# Editing an Antibody Fv Against a PilZ Domain-Containing Protein

The target is a PilZ domain-containing protein: MSDSRASSRLPVAWRAAIQVAPGRIVPAKVINFSASGIQMQCAVMLREKQAYQMMMEVPSQRDASVRTRVVFTATCVYTILSGSEYRSGMKSSDYPPEHRELLQSWGG

The starting Fv, numbered sequentially along each chain: VH: QVQLQQSGAEVMKPGASVKISCKGTGYRSTSYITEWVKQRPGHGLERIGEIFPVNNLANYNEKFRGKATFTADKSSKTAYMQLSSLTSEDSAVYYCARGTYIDYYKIYWGQGTSVTVSS VL: DVLMTQTPLSLPVSLGDQASISCRSSQSSLNSINDFDLEWYLQKPGQSPKLLIYKDSNRASGVPDRFSGSGSGTDFTLKISRVEAEDLGVYYCFQDLIFLSTFGGGTKLEIK

This is the structural model for those sequences.
Amino acid sequence: MSDSRASSRLPVAWRAAIQVAPGRIVPAKVINFSASGIQMQCAVMLREKQAYQMMMEVPSQRDASVRTRVVFTATCVYTILSGSEYRSGMKSSDYPPEHRELLQSWGG
Amino acid sequence: QVQLQQSGAEVMKPGASVKISCKGTGYRSTSYITEWVKQRPGHGLERIGEIFPVNNLANYNEKFRGKATFTADKSSKTAYMQLSSLTSEDSAVYYCARGTYIDYYKIYWGQGTSVTVSS
Amino acid sequence: DVLMTQTPLSLPVSLGDQASISCRSSQSSLNSINDFDLEWYLQKPGQSPKLLIYKDSNRASGVPDRFSGSGSGTDFTLKISRVEAEDLGVYYCFQDLIFLSTFGGGTKLEIK
Repeated sequence: MSDSRASSRLPVAWRAAIQVAPGRIVPAKVINFSASGIQMQCAVMLREKQAYQMMMEVPSQRDASVRTRVVFTATCVYTILSGSEYRSGMKSSDYPPEHRELLQSWGG
Repeated sequence: QVQLQQSGAEVMKPGASVKISCKGTGYRSTSYITEWVKQRPGHGLERIGEIFPVNNLANYNEKFRGKATFTADKSSKTAYMQLSSLTSEDSAVYYCARGTYIDYYKIYWGQGTSVTVSS
Repeated sequence: DVLMTQTPLSLPVSLGDQASISCRSSQSSLNSINDFDLEWYLQKPGQSPKLLIYKDSNRASGVPDRFSGSGSGTDFTLKISRVEAEDLGVYYCFQDLIFLSTFGGGTKLEIK
């Protein structure tokens, strides 16, 4: 993760959740964001190449107290143990069109 | 003006199932989060869970897993909750609440639906 | 499971008094994965609940400025600077931890 593409991701700290199994949703945190993917933290080790349903709260650039809940699909590219939690790189494939302008404001 | 209209009161026998509806009007978006809340007589508010209609992503308070089932119809802006295997403990007023994508907090509440389970 | 403990359970007041309602979470909002928002609701007799405060301290539209929320971590407070008759009812805090949300047990604000 040391090539120039890694430097294009925007550091963030967005609340999120991920469905890790049917009926099992765990909290997560998005720690960087780009148009093609995210890096996140959670307590559960994800499986590489597995797709997951996710939700993240994306703040407005104009008013950080206003957050939009964005539901999307992401596929795990890698997952590594980092401290007491897992850090997972995810490729996003299905951002809703109604949130495109918001996500683009964050470099998406 | 946004309104949430819930279905009418229900009187049910033990063991039956009931389906409560929550229809939204007065807003254009079909993408909203619906929360369901239980209140037994003389008791406080108790979260049942929530549903996102986009991907039918639903989460239930563990206490209600297997008791409650959420569905949603995006085109009619209507969310549903089914309660199965009714007992007297299910006698309560049930509320739906919704926020918009931007104001996702529970800004709008339905009027409540009374369910009475009589033996 | 996260528990929300509200105190007091009943708060008798005289009109014009200051009222203070506490809400304590078994889980700190300062944990990076379990970051939550705190909300306050009022349910007047025979009515649906109404949002008062969101994100710990922000007043919802139409809520008088005599209501204020504060706190962080595990301890949160709702204050009413001068209680009016329309403020009577049951107050609930709500921990909004995405998909793990829960209500406190409620505090009944009533006349002495």

All structures and outcomes here are predictions of interface quality, and none has been tested by experiment.

## Heavy-chain N55R and A58T

In heavy-chain CDR-H2, Asn55 hydrogen-bonds to target Gln53, while Ala58 grazes target Ile25. Together, N55R and A58T are predicted to be strongly beneficial, and this design becomes the incumbent.

The arginine keeps the Gln53 bond, packs against target Val71, hydrogen-bonds to Thr73 and the Asp94 backbone, and forms a salt bridge with Asp94. Its reach and charge probably help, although the threonine may contribute: nearby, the loop gains bonds to the target backbone at Gly23 and Ile25.

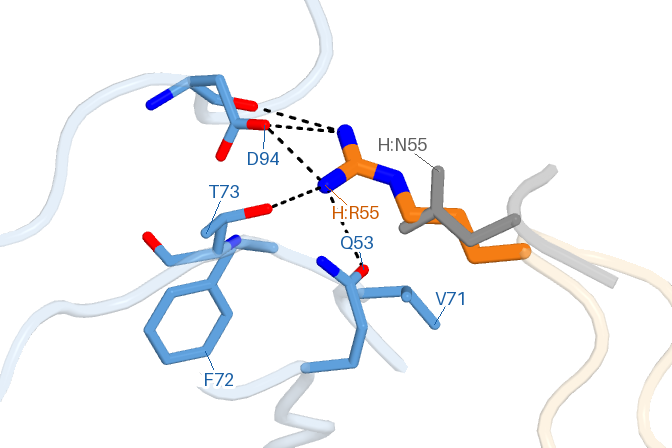
Heavy-chain N55R, old side chain in gray and new in orange, with target Gln53, Val71, Thr73 and Asp94 in blue. Each close-up shows one of several predicted models, with close polar atoms joined by dashes; a bond that most other predictions lack is treated as absent in the text.

## Heavy-chain S31T and Y104F

Heavy-chain Ser31 has no steady target contact; Tyr104, in CDR-H3, packs against and hydrogen-bonds to target Arg67. The design comes out ahead in the prediction, and both edits are kept.

The threonine stays free, while the phenylalanine lies against target Glu57, Arg67 and Arg69. Packing on their aliphatic stems may compensate for the lost hydrogen bond, but neither edit can be credited alone.

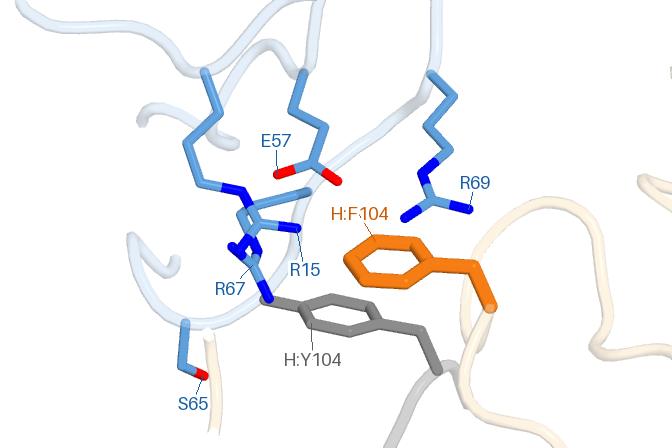
Heavy-chain Y104F with target Glu57, Arg67 and Arg69.

## Heavy-chain F52Y and light-chain D96N

Heavy-chain Phe52 rests on target Met55 and Val71. Light-chain Asp96, in CDR-L3, bonds through its backbone to target Arg15. The pair is predicted to be deleterious.

The tyrosine only skims Met55 and Arg69, suggesting that a hydroxyl suits this nonpolar patch poorly. The asparagine adds a bond to Arg15 but removes a negative charge beside it.

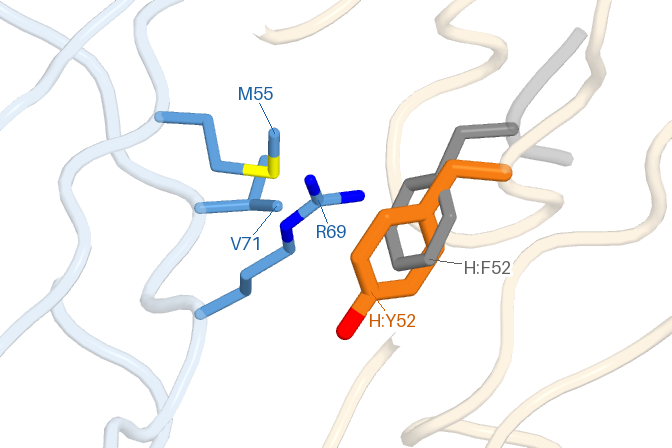
Heavy-chain F52Y with target Met55, Arg69 and Val71.

## Heavy-chain R55I and light-chain D35E

Heavy-chain Arg55 links target Gln53, Thr73 and Asp94. Light-chain Asp35, in CDR-L1, contacts target Arg15 and forms a salt bridge with Lys29. This design falls far behind in the prediction.

Isoleucine retains packing on Gln53 and Val71 but cannot replace the polar bonds. Glutamate preserves the charge yet loses the Lys29 bridge, so length probably matters there.

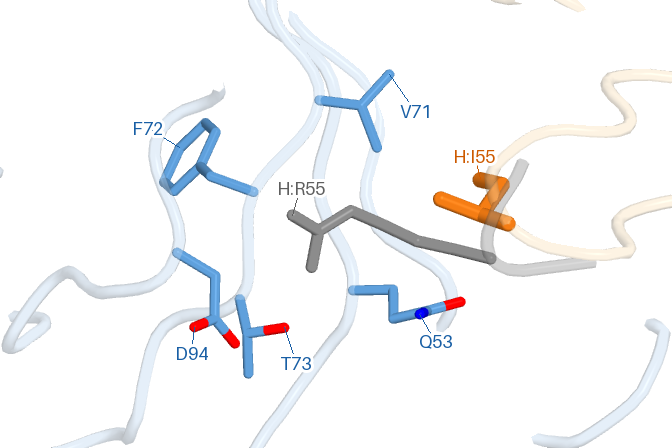
Heavy-chain R55I with target Gln53, Val71, Thr73 and Asp94.

## Heavy-chain L57F and light-chain D35N

Heavy-chain Leu57 packs against target Gln19, Gln53 and Val71, and light-chain Asp35 engages target Arg15 and Lys29. The predicted effect is deleterious.

The phenylalanine spreads onto target Ala17, Ile25, Met54 and Met55, but neighbouring bonds to the Gly23 and Ile25 backbone disappear, perhaps because its bulk shifts the loop. The uncharged asparagine forfeits the salt bridge.

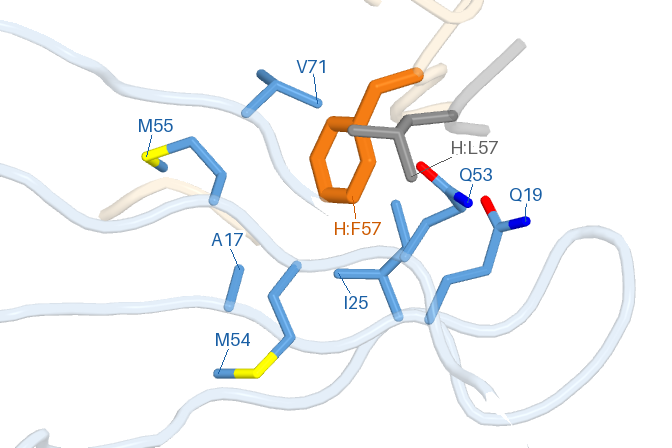
Heavy-chain L57F with target Ala17, Gln19, Ile25, Met55 and Val71.

## Heavy-chain S29T and I102S, light-chain D56A

Heavy-chain Ile102 brushes target Arg67; heavy-chain Ser29 and light-chain Asp56 make no lasting target contact. The combination is predicted to be strongly deleterious.

The new serine hydrogen-bonds to target Thr68, while heavy-chain Arg55 loses packing on target Val71 and Phe72. The edited residues' own contacts do not explain so large a drop.

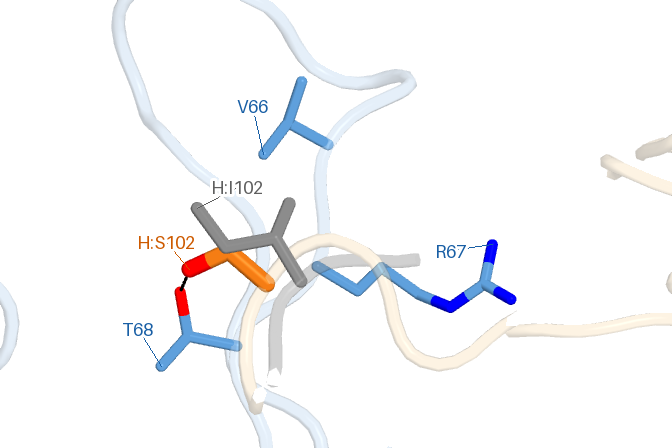
Heavy-chain I102S with target Val66, Arg67 and Thr68.

## Heavy-chain Y101R, light-chain D35G and D96N

Heavy-chain Tyr101 lies loosely near target Arg67 and Arg69. Light-chain Asp35 and Asp96 both bond to target Arg15, and the former also pairs with Lys29. The design comes out far behind in the prediction.

The arginine finds no partner, the glycine gives up the bonds to Arg15 and Lys29, and the asparagine keeps its backbone bond. Every edit makes the binder more positive, which probably suits this basic surface badly.

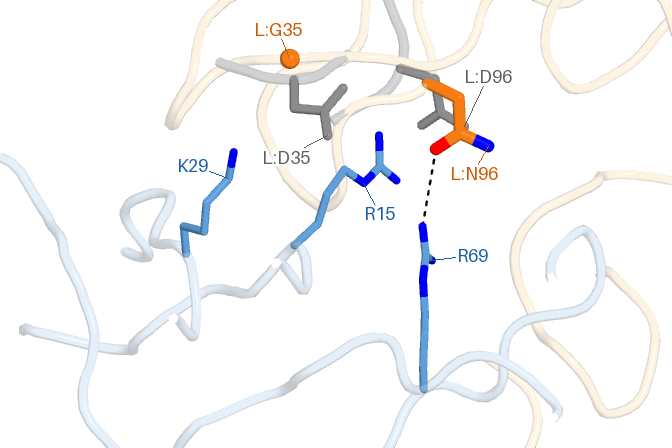
Light-chain D35G and D96N with target Arg15, Lys29 and Arg69.

## Heavy-chain L57F and light-chain N34G

Heavy-chain Leu57 sits against target Gln19, Gln53 and Val71, while light-chain Asn34 grazes target Pro27. The prediction puts this design behind the incumbent.

The glycine makes no steady contact. The ring again covers more surface, but heavy-chain Thr58 loses its bond to target Gln19. Crowding is a plausible cause in both L57F designs, though neither isolates it.

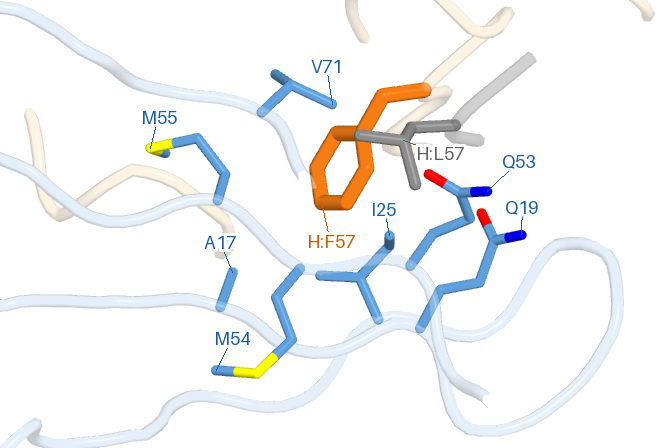
Heavy-chain L57F with target Ala17, Ile25, Gln53, Met55 and Val71.

## Heavy-chain I33L and Y101A, light-chain L100V

Heavy-chain Ile33 packs on target Met55, heavy-chain Tyr101 skims the target's Arg67 to Arg69 stretch, and light-chain Leu100 packs on target Pro27. These edits are predicted to be beneficial, and all pass into the new incumbent.

The replacements touch the target only lightly, so contacts do not explain the gain. Trimming peripheral bulk may let the loops settle more comfortably.

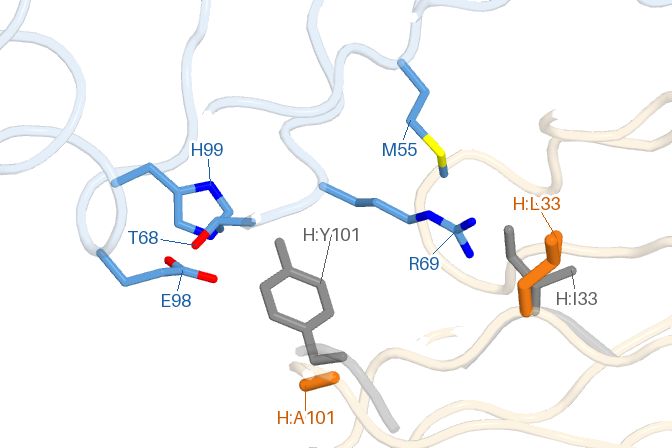
Heavy-chain Y101A and I33L with target Met55, Thr68 and Arg69.

## Heavy-chain R55F, light-chain I33V and F99I

Heavy-chain Arg55 bonds to target Gln53, Thr73 and Asp94. Light-chain Ile33 packs on target Pro27, Gln41, Cys42 and Glu85, and light-chain Phe99 on Ile25 and Met55. The result is strongly deleterious in the prediction.

No reliable binding arrangement emerges. Removing the arginine's polar group while shrinking both nonpolar side chains may leave too little to hold the Fv.

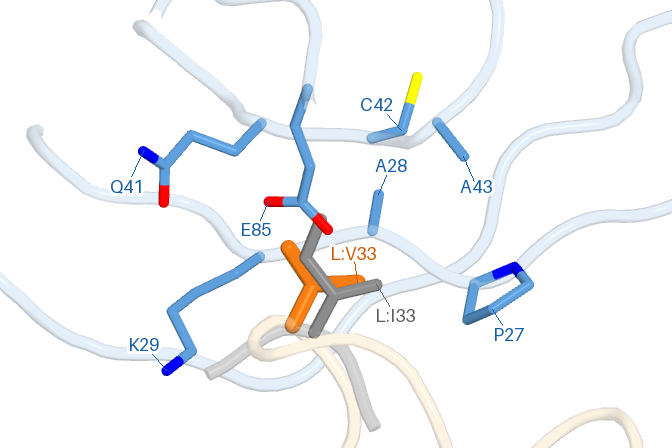
Light-chain I33V with target Pro27, Gln41, Cys42 and Glu85.

## Light-chain N31D, F36I and L97F

Light-chain Asn31 and Phe36 lightly touch target Glu85 and Arg15, respectively, while light-chain Leu97 packs against target Arg15 and Pro27. The design lands far behind in the prediction.

The aspartate makes no steady contact, the isoleucine remains marginal, and the new ring packs less closely than leucine. Light-chain Asp35 also loses packing on Arg15, suggesting disturbed loops around that target residue.

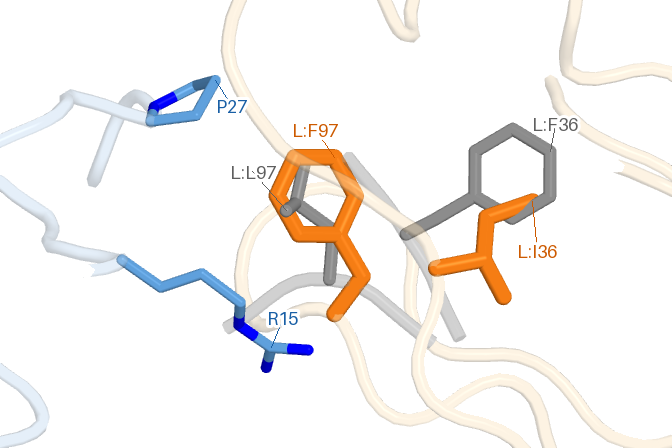
Light-chain L97F and F36I with target Arg15 and Pro27.

## Heavy-chain I102S and F104P

Heavy-chain Ile102 grazes target Val66 and Arg67, and heavy-chain Phe104 covers target Glu57 and Arg67 through Arg69. The pair is predicted to be neutral, so the incumbent stays.

The serine remains peripheral, and proline packs only on Arg69. The aromatic ring therefore seems dispensable, and I102S alone is unlikely to explain the earlier drop.

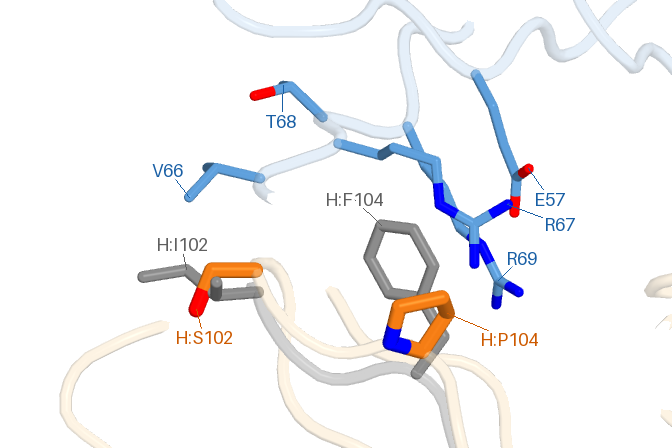
Heavy-chain F104P and I102S with target Glu57, Val66, Arg67 and Arg69.

## Heavy-chain L33R and L57K, light-chain I98R

Heavy-chain Leu33 brushes target Arg69, and heavy-chain Leu57 packs on target Gln19, Gln53, Met55 and Val71. Light-chain Ile98 lies against target Arg15, Ala16, Ala17 and Glu57. The edits are predicted to be severely deleterious.

The Fv finds no dependable placement. Positive charges on nonpolar patches and beside target arginines probably incur both desolvation costs and repulsion.

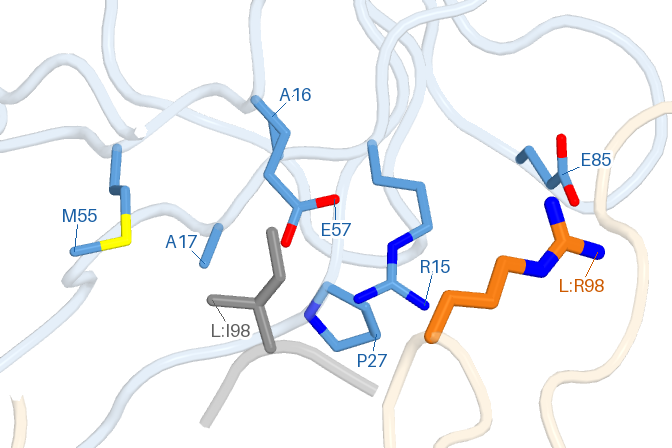
Light-chain I98R overlaid on the incumbent's pose, with target Arg15, Ala16, Ala17 and Glu57.

## Heavy-chain R55S, light-chain F36L and I98L

Heavy-chain Arg55 bridges to target Asp94, light-chain Phe36 skims target Arg15, and light-chain Ile98 packs along target Arg15 to Ala17. This combination comes out far behind in the prediction.

Serine appears too short to reach the arginine's partners. Light-chain Leu36 has no steady contact, while light-chain Leu98 trades target Ala17 and Glu57 for Met55.

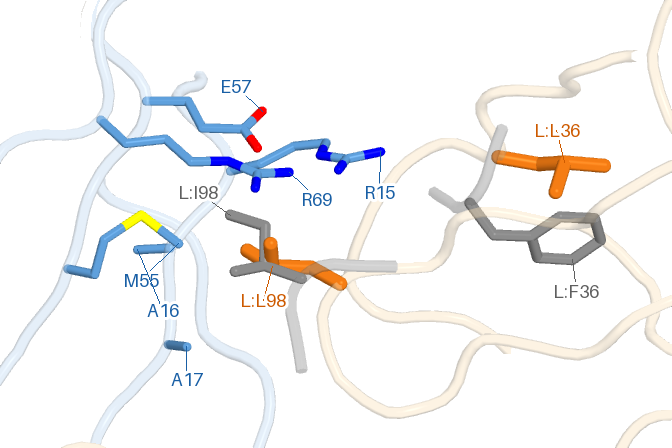
Light-chain I98L and F36L with target Arg15, Ala16, Ala17 and Met55.

## Heavy-chain I102T and light-chain F99I

Heavy-chain Ile102 sits loosely by target Val66 and Arg67; light-chain Phe99 spans target Ile25 and Met55. A strongly deleterious effect is predicted.

The threonine packs on Val66, and the new isoleucine leaves Met55 for target Val26 and Pro27, keeping Ile25. Since heavy-chain position 102 has tolerated serine, losing the ring's reach is the likelier cause.

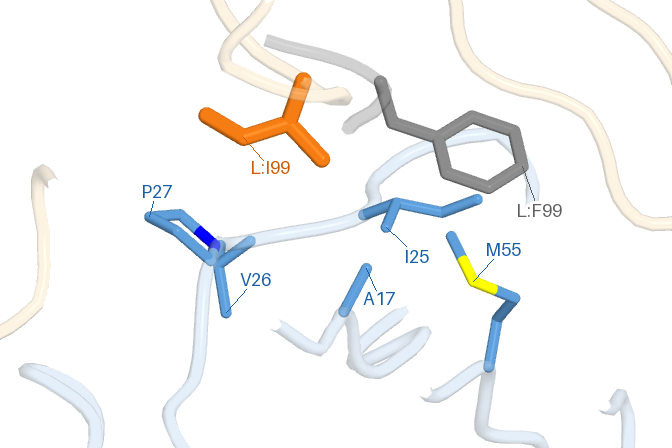
Light-chain F99I with target Ile25, Val26, Pro27 and Met55.

## Heavy-chain F104Y and light-chain N31D

Heavy-chain Phe104 packs on target Glu57 and Arg67 through Arg69, while light-chain Asn31 grazes target Glu85. The design draws level in the prediction and is not adopted.

Tyrosine bonds to the Arg67 and Arg69 backbone but leaves Glu57, and the aspartate stays free. Both positions appear tolerant, which weakens the case for Y104F driving the earlier gain.

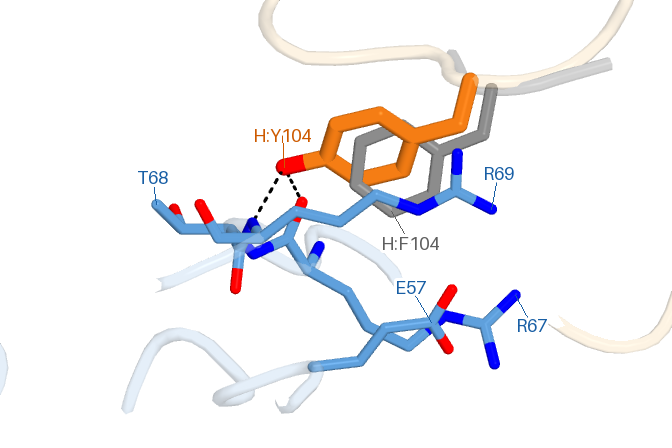
Heavy-chain F104Y with target Glu57, Arg67, Thr68 and Arg69.

## Heavy-chain R55H and light-chain I98Q

Heavy-chain Arg55 engages target Gln53, Thr73 and Asp94, and light-chain Ile98 covers target Arg15 to Ala17. The pair finishes far behind in the prediction.

Histidine keeps bonds to Gln53 and the Asp94 backbone, but loses the Thr73 bond and the salt bridge. Glutamine bonds to the target backbone at Ala16 and Ala28 while giving up packing on Ala16 and Ala17. These polar contacts apparently cannot repay the losses.

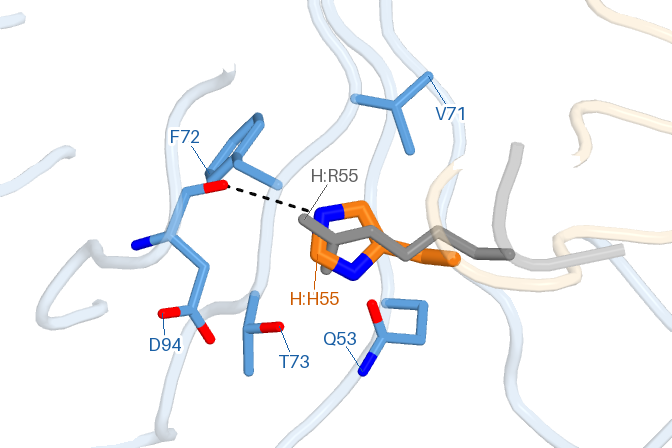
Heavy-chain R55H with target Gln53, Val71, Thr73 and Asp94.

## What the target favors

The best design carries heavy-chain S31T, I33L, N55R, A58T, Y101A and Y104F with light-chain L100V. It has a confidently modelled interface and comes out far ahead of the start in the prediction.

Its sequence: VH: QVQLQQSGAEVMKPGASVKISCKGTGYRSTTYLTEWVKQRPGHGLERIGEIFPVRNLTNYNEKFRGKATFTADKSSKTAYMQLSSLTSEDSAVYYCARGTAIDFYKIYWGQGTSVTVSS VL: DVLMTQTPLSLPVSLGDQASISCRSSQSSLNSINDFDLEWYLQKPGQSPKLLIYKDSNRASGVPDRFSGSGSGTDFTLKISRVEAEDLGVYYCFQDLIFVSTFGGGTKLEIK

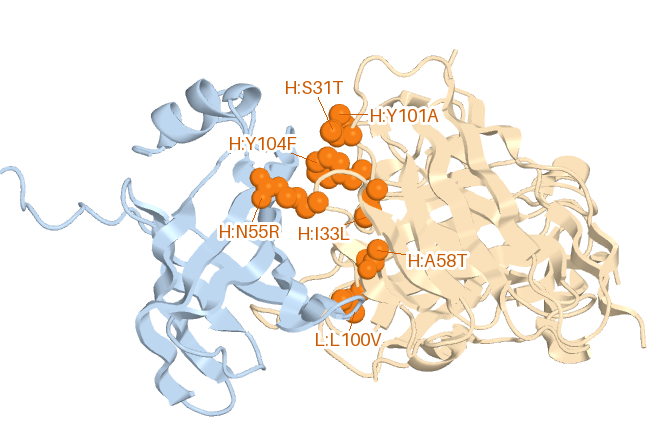
The final complex, target in pale blue and binder in pale orange, with side chains changed from the start as orange spheres.

Edits always come in groups, so individual preferences remain inferences. In the heavy chain, the predictions favor long, charged Arg55 reaching target Gln53, Thr73 and Asp94, with nonpolar Phe52 and moderately sized Leu57 against target Met55 and Val71. Heavy-chain residues 58 to 60 bond to the target around Gln19, Gly23 and Ile25, while positions 102 and 104 are more permissive.

In the light chain, they favor aspartates at 35, 37 and 96 facing the target's basic Arg15, Lys29 and Arg67. Light-chain Ile33, Leu97, Ile98 and Phe99 supply closely fitted nonpolar packing across target Ala17, Ile25, Pro27 and Met55.

The predictions argue against replacing heavy-chain Arg55, removing those acidic groups, putting positive charge on the nonpolar patches, or adding bulk at the expense of neighbouring backbone bonds.